Designing an antibody Fv against GrpE

A phenylalanine on a strand of GrpE from Ligilactobacillus equi is the only aromatic residue in the site considered here. The site also includes other strand residues and a helical stretch leading into a glutamate-bearing loop. Every complex below was modeled, and every binding outcome is a prediction drawn from those models, not a measurement.

Target: MTDKYYRAEAEMANMTKRMKKEQEQILKYQGQDLIKEILPSLDNLNRALEIEVDDEASVQLKKGVEMVASGVENALKNHHVEKIASLGEKFDPTKHQAVQSVPVEDGQEADTIVQVFQDGYMLKDRVLRPAMVVVAQ

Starting Fv: VH: QVQLVQSGAEVAKPGTSVKLSCKASGYSFDKREFQWVKQRPGQGLEWIGTIDPGKDTTGYAQKFQGKATLTADKSSKTVYMHLSSLASEDSAVYYCARTNAKPMRSAAYWGQGTSVTVSS VL: DIVMTQSHLSMSTSLGDPVSITCKASQDVLMAVAWYQQKPGQSPRRLIYSSFIRDIGVPDRFTGSGAGTDFTFTISSVQAEDLAVYYCQQVNSGTLTFGGGTKLEIK

Predicted complex (target, then binder):
């Protein structure tokens, strides 16, 4: 009777400890699915900013799009979602995906990222998606 | 807006040469790569070569080494292709094309094409 | 030079039907493939770059996929204005080679 009570109490304590650890992981990465669904729209904003324009109205509209894109990036940063460092960095297959290579130029080291095609993002220490990059090889 | 305006049609005798031009308007002449593409009547696209006026570099398909020479003039925003030792197989439409900022090297903008006819 | 092979010189389809055009590279080109449309009497127009990214203004019925050596271009519902020759081009090396082209015929 006493032994059965202490065994049940130990089992409940172990269950509680596991549940608290699981809850901490859920909270740590909460919102990652929503963030992953927002990133393509942010990509489209950044692609719109790459359009070459020369008239006053288009320049003003482009500035407005830039403000929206910056606002989204700031909100992401406030929630611990940051861009993966890419341009000028050494290629790291855990963070970057090479989508194109170009020949190494004089004075340039091999496996250096020379262009960022699409930004990658981390949520805290987790890669949400790799950056898509052009690598010198 | 970016426009590529190519020089007019050429008729040439075998064994001579011709120089085609492609004038770029808009932004970023020095910051973009241009390519030249051959298309014979009823046939597909053939890449001739590339030129980067900002880096002052060129590259050529093996088939066109010694046949085509690419140059650029930054002040007039014009790229040129010189075709030497013309033969009947050089009769084609020649396009110039340019990249946009991303991605590198594929052609976002195309000229209207220049017809070259080699006849005796 | 990297060889890009489009196995079909022409393909015939009905309006509203899907069509897929394939392109094979002789070696790994990562995702560095573009797709061009050329209508009769016109200059080529890029539709897809980096294997799957549509240019701005390209209808979403045009899609691309593939990596490495095998690439596919798909029109989900063919329209009359899609009558053209379609070319792939690899841009992953020092040379930029085109496939031989696939003519889309509607009937």
């Amino acid at each position: 009777m006493t032994d059965k009570y202490y065994r049940a109490e130990a089992e409940m304590a172990n269950m509680t400890k596991r549940m608290k650890k699981e809850q901490e992981q859920i909270l740590k990465y909460q919102g990652q699915d929503l963030i992953k669904e927002i990133l393509p729209s942010l990509d489209n904003l950044n692609r719109a900013l790459e359009i070459e324009v020369d008239d006053e109205a288009s320049v003003q509209l482009k500035k407005g799009v830039e403000m929206v894109a910056s606002g989204v990036e700031n909100a992401l940063k406030n929630h611990h979602v940051e861009k993966i460092a890419s341009l000028g960095e050494k290629f790291d297959p855990t963070k970057h995906q090479a989508v194109q290579s170009v020949p190494v130029e004089d004075g340039q080291e091999a496996d250096t990222i020379v262009q960022v095609f699409q930004d990658g993002y981390m949520l805290k220490d987790r890669v949400l998606r790799p950056a898509m990059v052009v690598v010198a090889q | 807006q970016v426009q590529l305006v190519q020089s007019g049609a050429e008729v040439a005798k075998p064994g001579t040469s011709v120089k085609l031009s492609c004038k770029a308007s808009g932004y970023s002449f020095d910051k973009r790569e241009f390519q030249w593409v051959k298309q014979r009547p009823g046939q597909g696209l053939e890449w001739i070569g590339t030129i980067d006026p900002g880096k002052d570099t060129t590259g050529y398909a093996q088939k066109f080494q010694g046949k085509a020479t690419l140059t650029a003039d930054k002040s007039s925003k014009t790229v040129y292709m010189h075709l030497s030792s013309l033969a009947s197989e050089d009769s084609a439409v020649y396009y110039c094309a340019r990249t946009n900022a991303k991605p590198m090297r594929s052609a976002a903008y195309w000229g209207q094409g220049t017809s070259v006819t080699v006849s005796s | 030079d990297i060889v890009m092979t489009q196995s079909h010189l022409s393909m015939s389809t009905s309006l509203g039907d899907p069509v897929s055009i394939t392109c094979k590279a002789s070696q790994d080109v990562l995702m560095a493939v573009a797709w061009y449309q050329q209508k009769p009497g016109q200059s080529p127009r890029r539709l897809i770059y980096s294997s799957f990214i549509r240019d701005i203004g390209v209808p979403d019925r045009f899609t691309g996929s593939g990596a490495g050596t095998d690439f596919t271009f798909t029109i989900s519902s063919v329209q009359a204005e899609d009558l053209a020759v379609y070319y792939c081009q690899q841009v992953n090396s020092g040379t930029l080679t085109f496939g031989g082209g696939t003519k889309l015929e509607i009937k």

Numbering is sequential along each chain. Binder residues are marked VH or VL, and unmarked residues belong to the target. The starting design, which served as the first lead, met Phe117 and Met132 with CDR-L2, Val99 through Ser101 with CDR-L1 and CDR-L3, and the loop's Glu52 with VH.

Trial 1 introduced VL L30R/A32T in CDR-L1, and the predicted effect was strongly negative. VL Leu30 had rested against Val99 and Gln100, while VL Ala32 shared a backbone hydrogen bond with Val99. The variant could not be placed reliably on the target, so its contacts offered no way to apportion blame.

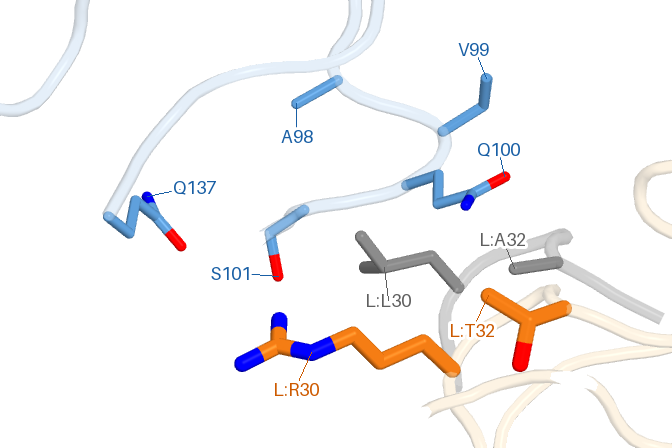
VL L30R/A32T near Val99 and Gln100, with old side chains in gray, new ones in orange and target residues in blue. Dashes in these pictures mark polar contacts in a single prediction; the text counts only contacts that most of the models share.

In trial 2, VH R105K in CDR-H3 left predicted binding essentially unchanged. Arginine and lysine both only grazed Gln100, so the exchange kept a positive charge at a seemingly peripheral position.

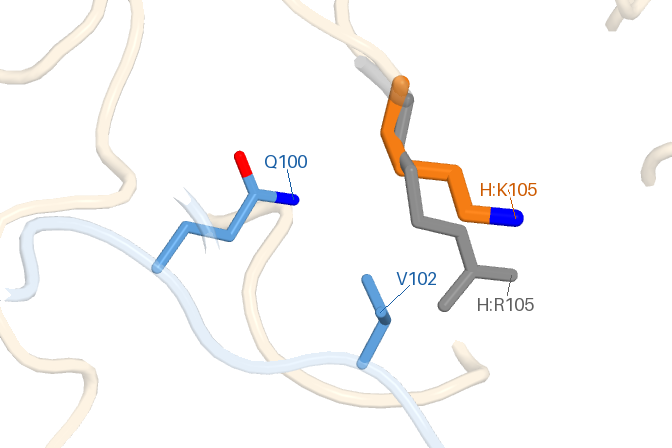
VH R105K beside Gln100 and Val102.

Trial 3 made VL N92Q in CDR-L3, and predicted binding was improved. The asparagine had hydrogen-bonded to the backbone of Ser101. Glutamine kept that bond and also engaged the serine's side chain, probably because its extra methylene gave the amide more reach. This variant became the current lead.

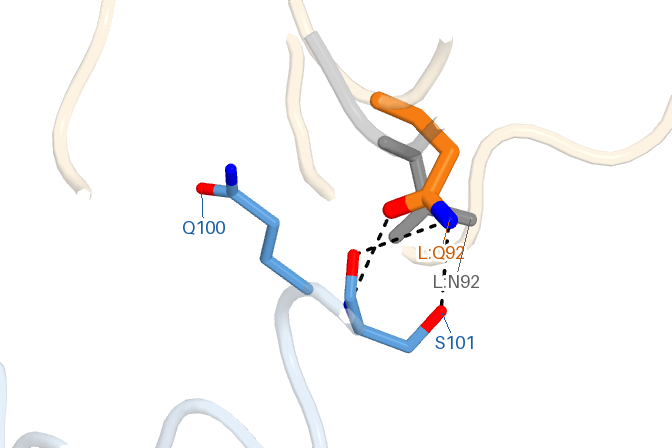
VL N92Q beside Gln100 and Ser101.

Trial 4 combined VH R98Y in CDR-H3 with VL Y49F/F52D, in the framework and CDR-L2, and reduced predicted binding. VH Arg98 gave up its salt bridge with Glu52. Removing the hydroxyl of VL Tyr49 cost a hydrogen bond to Arg47, and VL Asp52 scarcely reached Met132, against which the phenylalanine had packed. Any of these losses could have contributed.

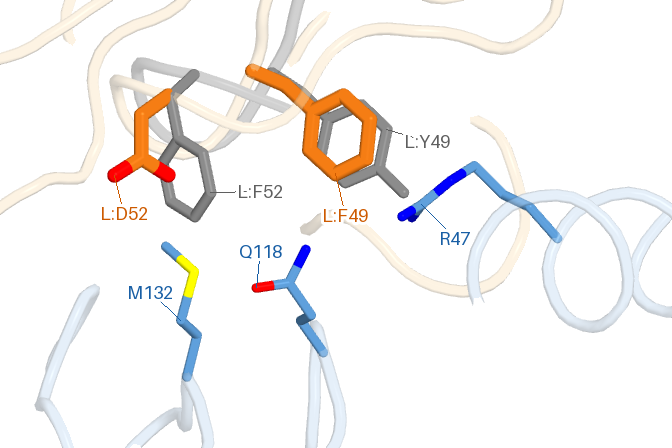
VL F52D/Y49F with Arg47, Gln118 and Met132.

For VL I53D/I56V, both in CDR-L2, trial 5 gave a strongly negative predicted effect. VL Ile53 had only brushed Arg47, Phe117 and Gln118, whereas the aspartate formed a salt bridge with Arg47 and lay against Phe117. VL position 56 shifted from Asn44 to Ile51. Stripping water from a carboxylate beside an aromatic ring may have cost more than the bridge repaid, though the substitutions were not separated.

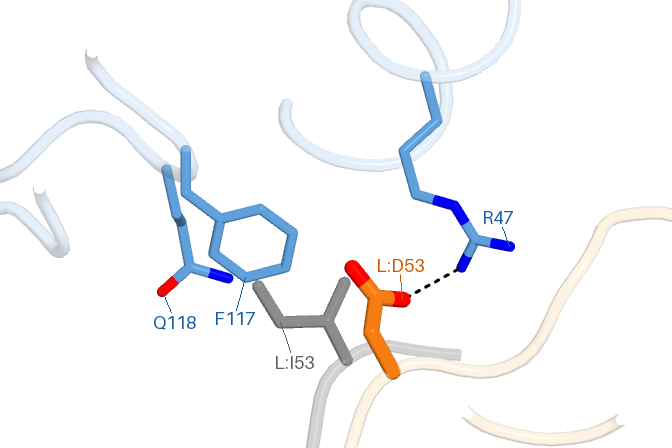
VL I53D with Arg47, Phe117 and Gln118.

Trial 6 paired VH P103L in CDR-H3 with VL S51A in CDR-L2, and the predicted effect was positive. The proline had touched Val102, Gln115 and Val134. Leucine settled against Val114 and Gln115, keeping the backbone hydrogen bond to Gln100, while VL position 51 had no lasting contact in either form. Around Glu52, VH Tyr27 gained a backbone hydrogen bond and VH Arg32 lost a salt bridge. A better hydrophobic fit is plausible but was not isolated. Both substitutions entered the current lead.

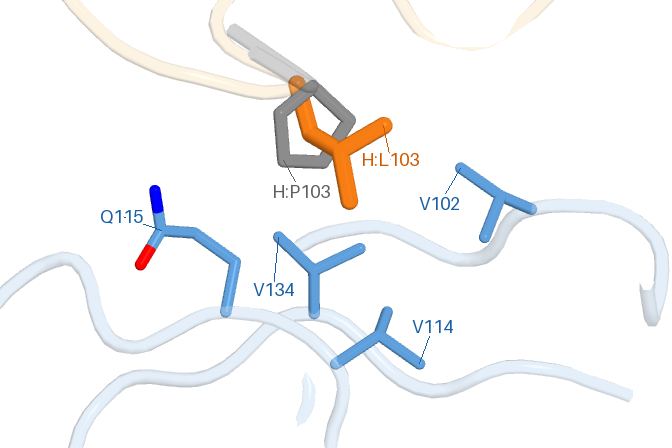
VH P103L among Val102, Val114, Gln115 and Val134.

With VH Y27N in CDR-H1, trial 7 left predicted binding about the same. The tyrosine had packed against Glu52 and made a backbone hydrogen bond to it, and asparagine kept neither contact. Those contacts may have mattered little, or a new backbone bond from VL Arg54 to Arg47 may have compensated. The substitution was not kept.

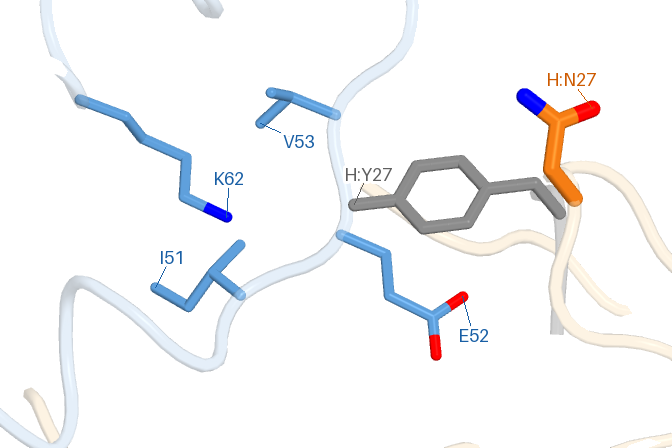
VH Y27N near Ile51, Glu52 and Val53.

Trial 8 joined VH L103Y/M104L in CDR-H3 to VL F52N, and the predicted effect was neutral. VH Tyr103 spread across Val102, Val114, Gln115 and Val134 and hydrogen-bonded to Glu105 and Gln108. VH Leu104 lay on Phe117 as the methionine had. However, VL Asn52 largely lost touch with Met132, and VH Lys102 lost its backbone bond to Gln115. Gains and losses may have canceled, and the current lead stayed.

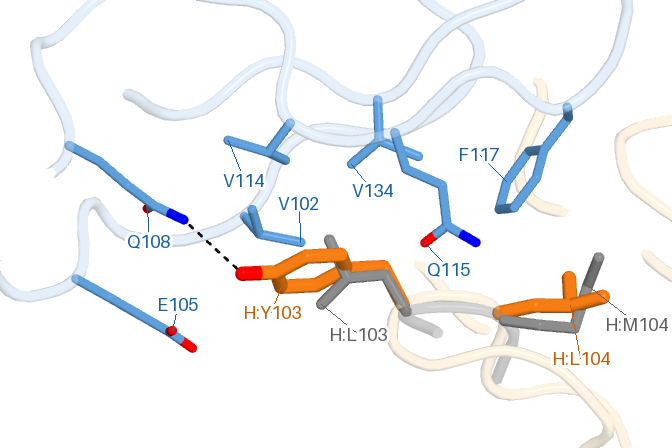
VH L103Y/M104L with Val102, Glu105, Gln108, Val114, Gln115 and Phe117.

Trial 9 tested VH G26D in CDR-H1, and predicted binding was reduced. Where glycine had hardly met Glu52, aspartate put a negative charge close to it, making repulsion a likely cause. VH Arg32 regained its salt bridge, but the backbone bonds from VH Tyr27 to Glu52 and from VH Lys102 to Gln115 disappeared.

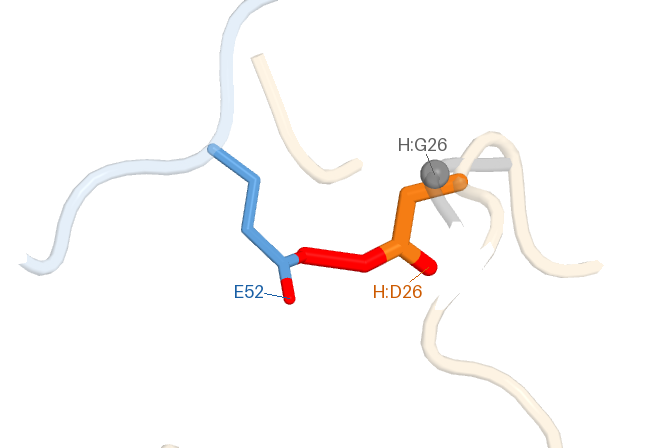
VH G26D beside Glu52.

Trial 10 brought together VH S28R in CDR-H1 and VL Y49D/I53T, with a large negative predicted effect. VH Arg28 replaced the serine's hydrogen bond to Glu52 with a salt bridge. VL Asp49 lost the tyrosine's bond to Arg47 and lay against Phe117, while VL Thr53 kept the isoleucine's contact with Phe117 but not with Met132. As in trial 5, a new salt bridge came with a carboxylate beside Phe117, again suggesting that this surface prefers less polar company.

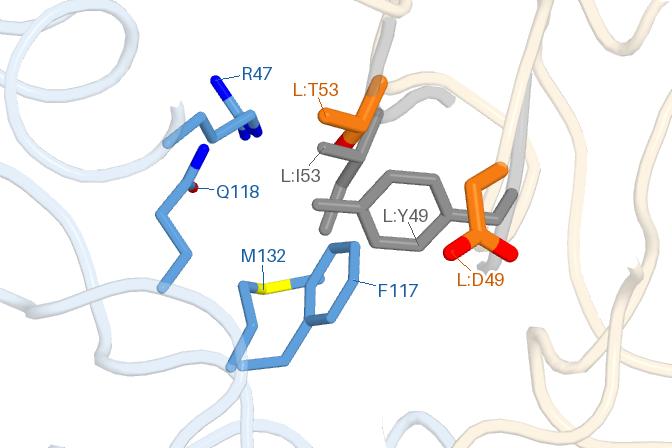
VL I53T/Y49D with Arg47, Phe117 and Met132.

In trial 11, VL L30N/A32L/F52Y sharply reduced predicted binding. The original residues had covered Val99 through Ser101 and Met132, but the variant yielded no trustworthy binding arrangement. Like trial 1, it made VL position 30 polar and enlarged VL Ala32, so either change remained suspect, as did the tyrosine.

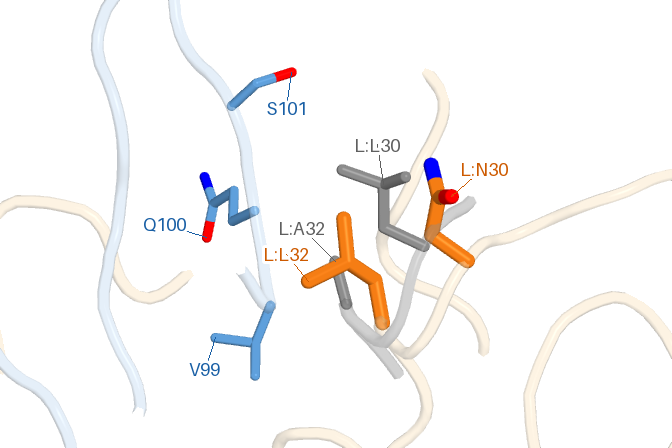
VL L30N/A32L near Val99, Gln100 and Ser101.

Trial 12 made VL V29T/L30I/F52L across CDR-L1 and CDR-L2, and predicted binding was improved. VL Ile30 retained the leucine's packing on Val99, Gln100 and Ser101 and extended it to Ala98. VL Thr29, like the valine, only skimmed Val99, and VL Leu52 preserved the contact with Met132. Isoleucine's branching may suit this strand, although the gain belonged to the set, which was carried into the current lead.

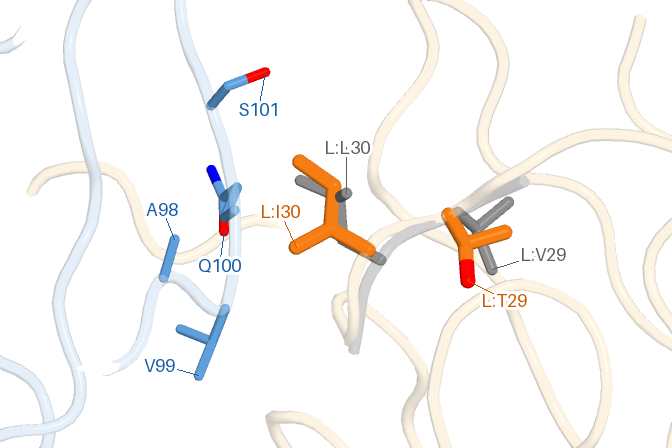
VL L30I/V29T along Ala98, Val99, Gln100 and Ser101.

The predicted effect of VL I30L/M31R/Q92E, in trial 13, was negative. Restoring leucine removed the Ala98 contact. VL Arg31 in CDR-L1 kept the methionine's packing on Gln97 and Val99 and its backbone bond, and VL Glu92 kept the hydrogen bonds to Ser101. Elsewhere, VL Tyr49 lost its bond to Arg47 as VL Arg54 gained one. The thinner packing or the new charges could have been responsible.

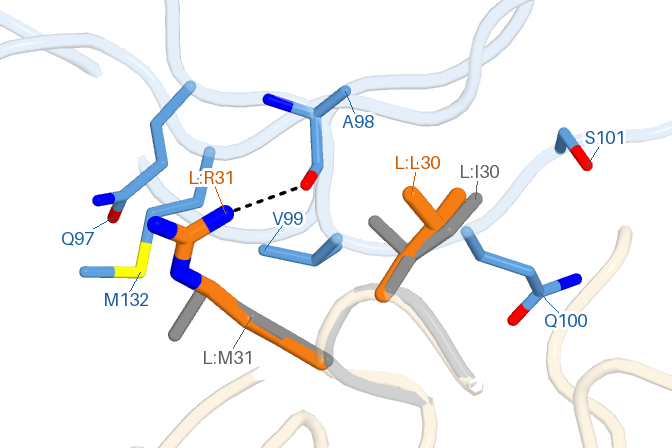
VL I30L/M31R with Gln97, Ala98, Val99, Gln100 and Ser101.

Trial 14 tried VL I53L, and predicted binding was effectively unchanged. Both isomers packed against Phe117, Gln118 and Met132, suggesting that nonpolar character mattered more here than branching. The isoleucine stayed.

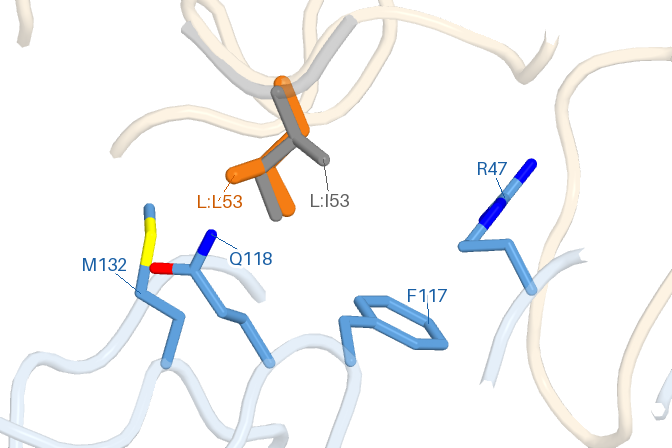
VL I53L with Phe117, Gln118 and Met132.

In trial 15, VH L103D had a strongly negative predicted effect. The leucine's packing on Val114 and Gln115 and its backbone bond to Gln100 gave way to glancing contacts. Proline, leucine and tyrosine had all offered hydrocarbon surface to this valine-rich patch, and a short, charged side chain presumably could not do the same.

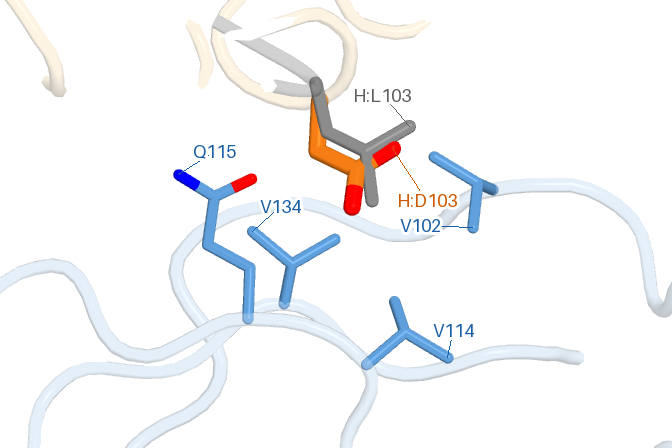
VH L103D among Val102, Val114, Gln115 and Val134.

Trial 16 introduced VL A32V/R54Y, in CDR-L1 and CDR-L2, and predicted binding was greatly reduced. VL Ala32 had packed on Gln100 while bonded to the Val99 backbone, whereas VL Arg54 had only a marginal contact with Arg47. Again no dependable complex emerged. Every enlargement of VL Ala32 ended this way, suggesting that extra bulk obstructs the close backbone pairing, though it was never changed alone.

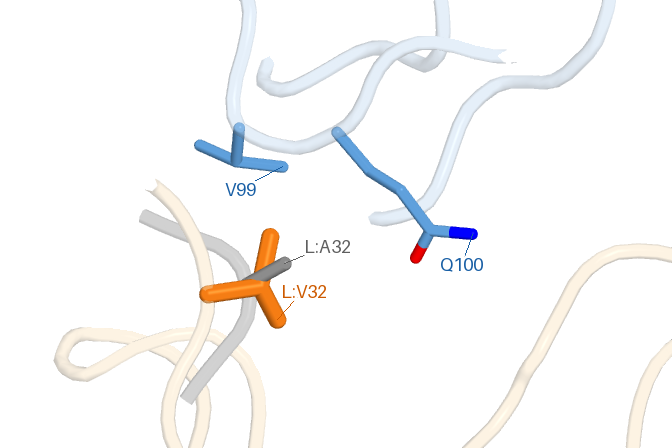
VL A32V beside Val99 and Gln100.

The best design overall was the current lead from trial 12, carrying VH P103L and VL V29T/L30I/S51A/F52L/N92Q. Its predicted binding was greatly improved over the start, and its interface was modeled with confidence.

Final Fv: VH: QVQLVQSGAEVAKPGTSVKLSCKASGYSFDKREFQWVKQRPGQGLEWIGTIDPGKDTTGYAQKFQGKATLTADKSSKTVYMHLSSLASEDSAVYYCARTNAKLMRSAAYWGQGTSVTVSS VL: DIVMTQSHLSMSTSLGDPVSITCKASQDTIMAVAWYQQKPGQSPRRLIYSALIRDIGVPDRFTGSGAGTDFTFTISSVQAEDLAVYYCQQVQSGTLTFGGGTKLEIK

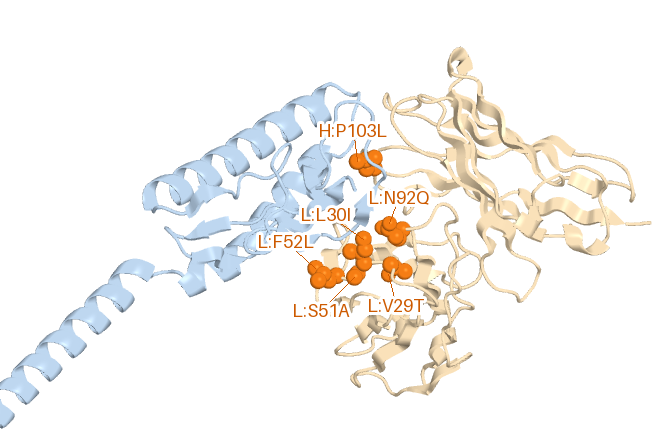
The whole final complex, with the target in pale blue, the binder in pale orange and side chains that differ from the start as orange spheres.

The predictions favor a binder that lies close along Ala98 through Ser101. That means a small alanine at VL 32, backbone pairing from VL 31 and 32 to Val99, a hydrophobic residue such as isoleucine at VL 30, and glutamine at VL 92 to reach Ser101. They also favor hydrophobic cover for the neighboring strands: leucine or possibly tyrosine at VH 103 over Val114 and Gln115, methionine or leucine at VH 104 on Phe117, leucine at VL 52 on Met132, and isoleucine or leucine at VL 53. At the charged end of the site, they support keeping VH Arg98 opposite Glu52 and VL Tyr49 opposite Arg47, though both were changed only in combinations.

The predictions disfavor aspartate near Glu52 or on the valine-rich patch and, less directly, carboxylates beside Phe117, polar residues at VL 30 and added bulk at VL 32. In these models, a new salt bridge did not rescue a design that also put charge against the target's nonpolar surface.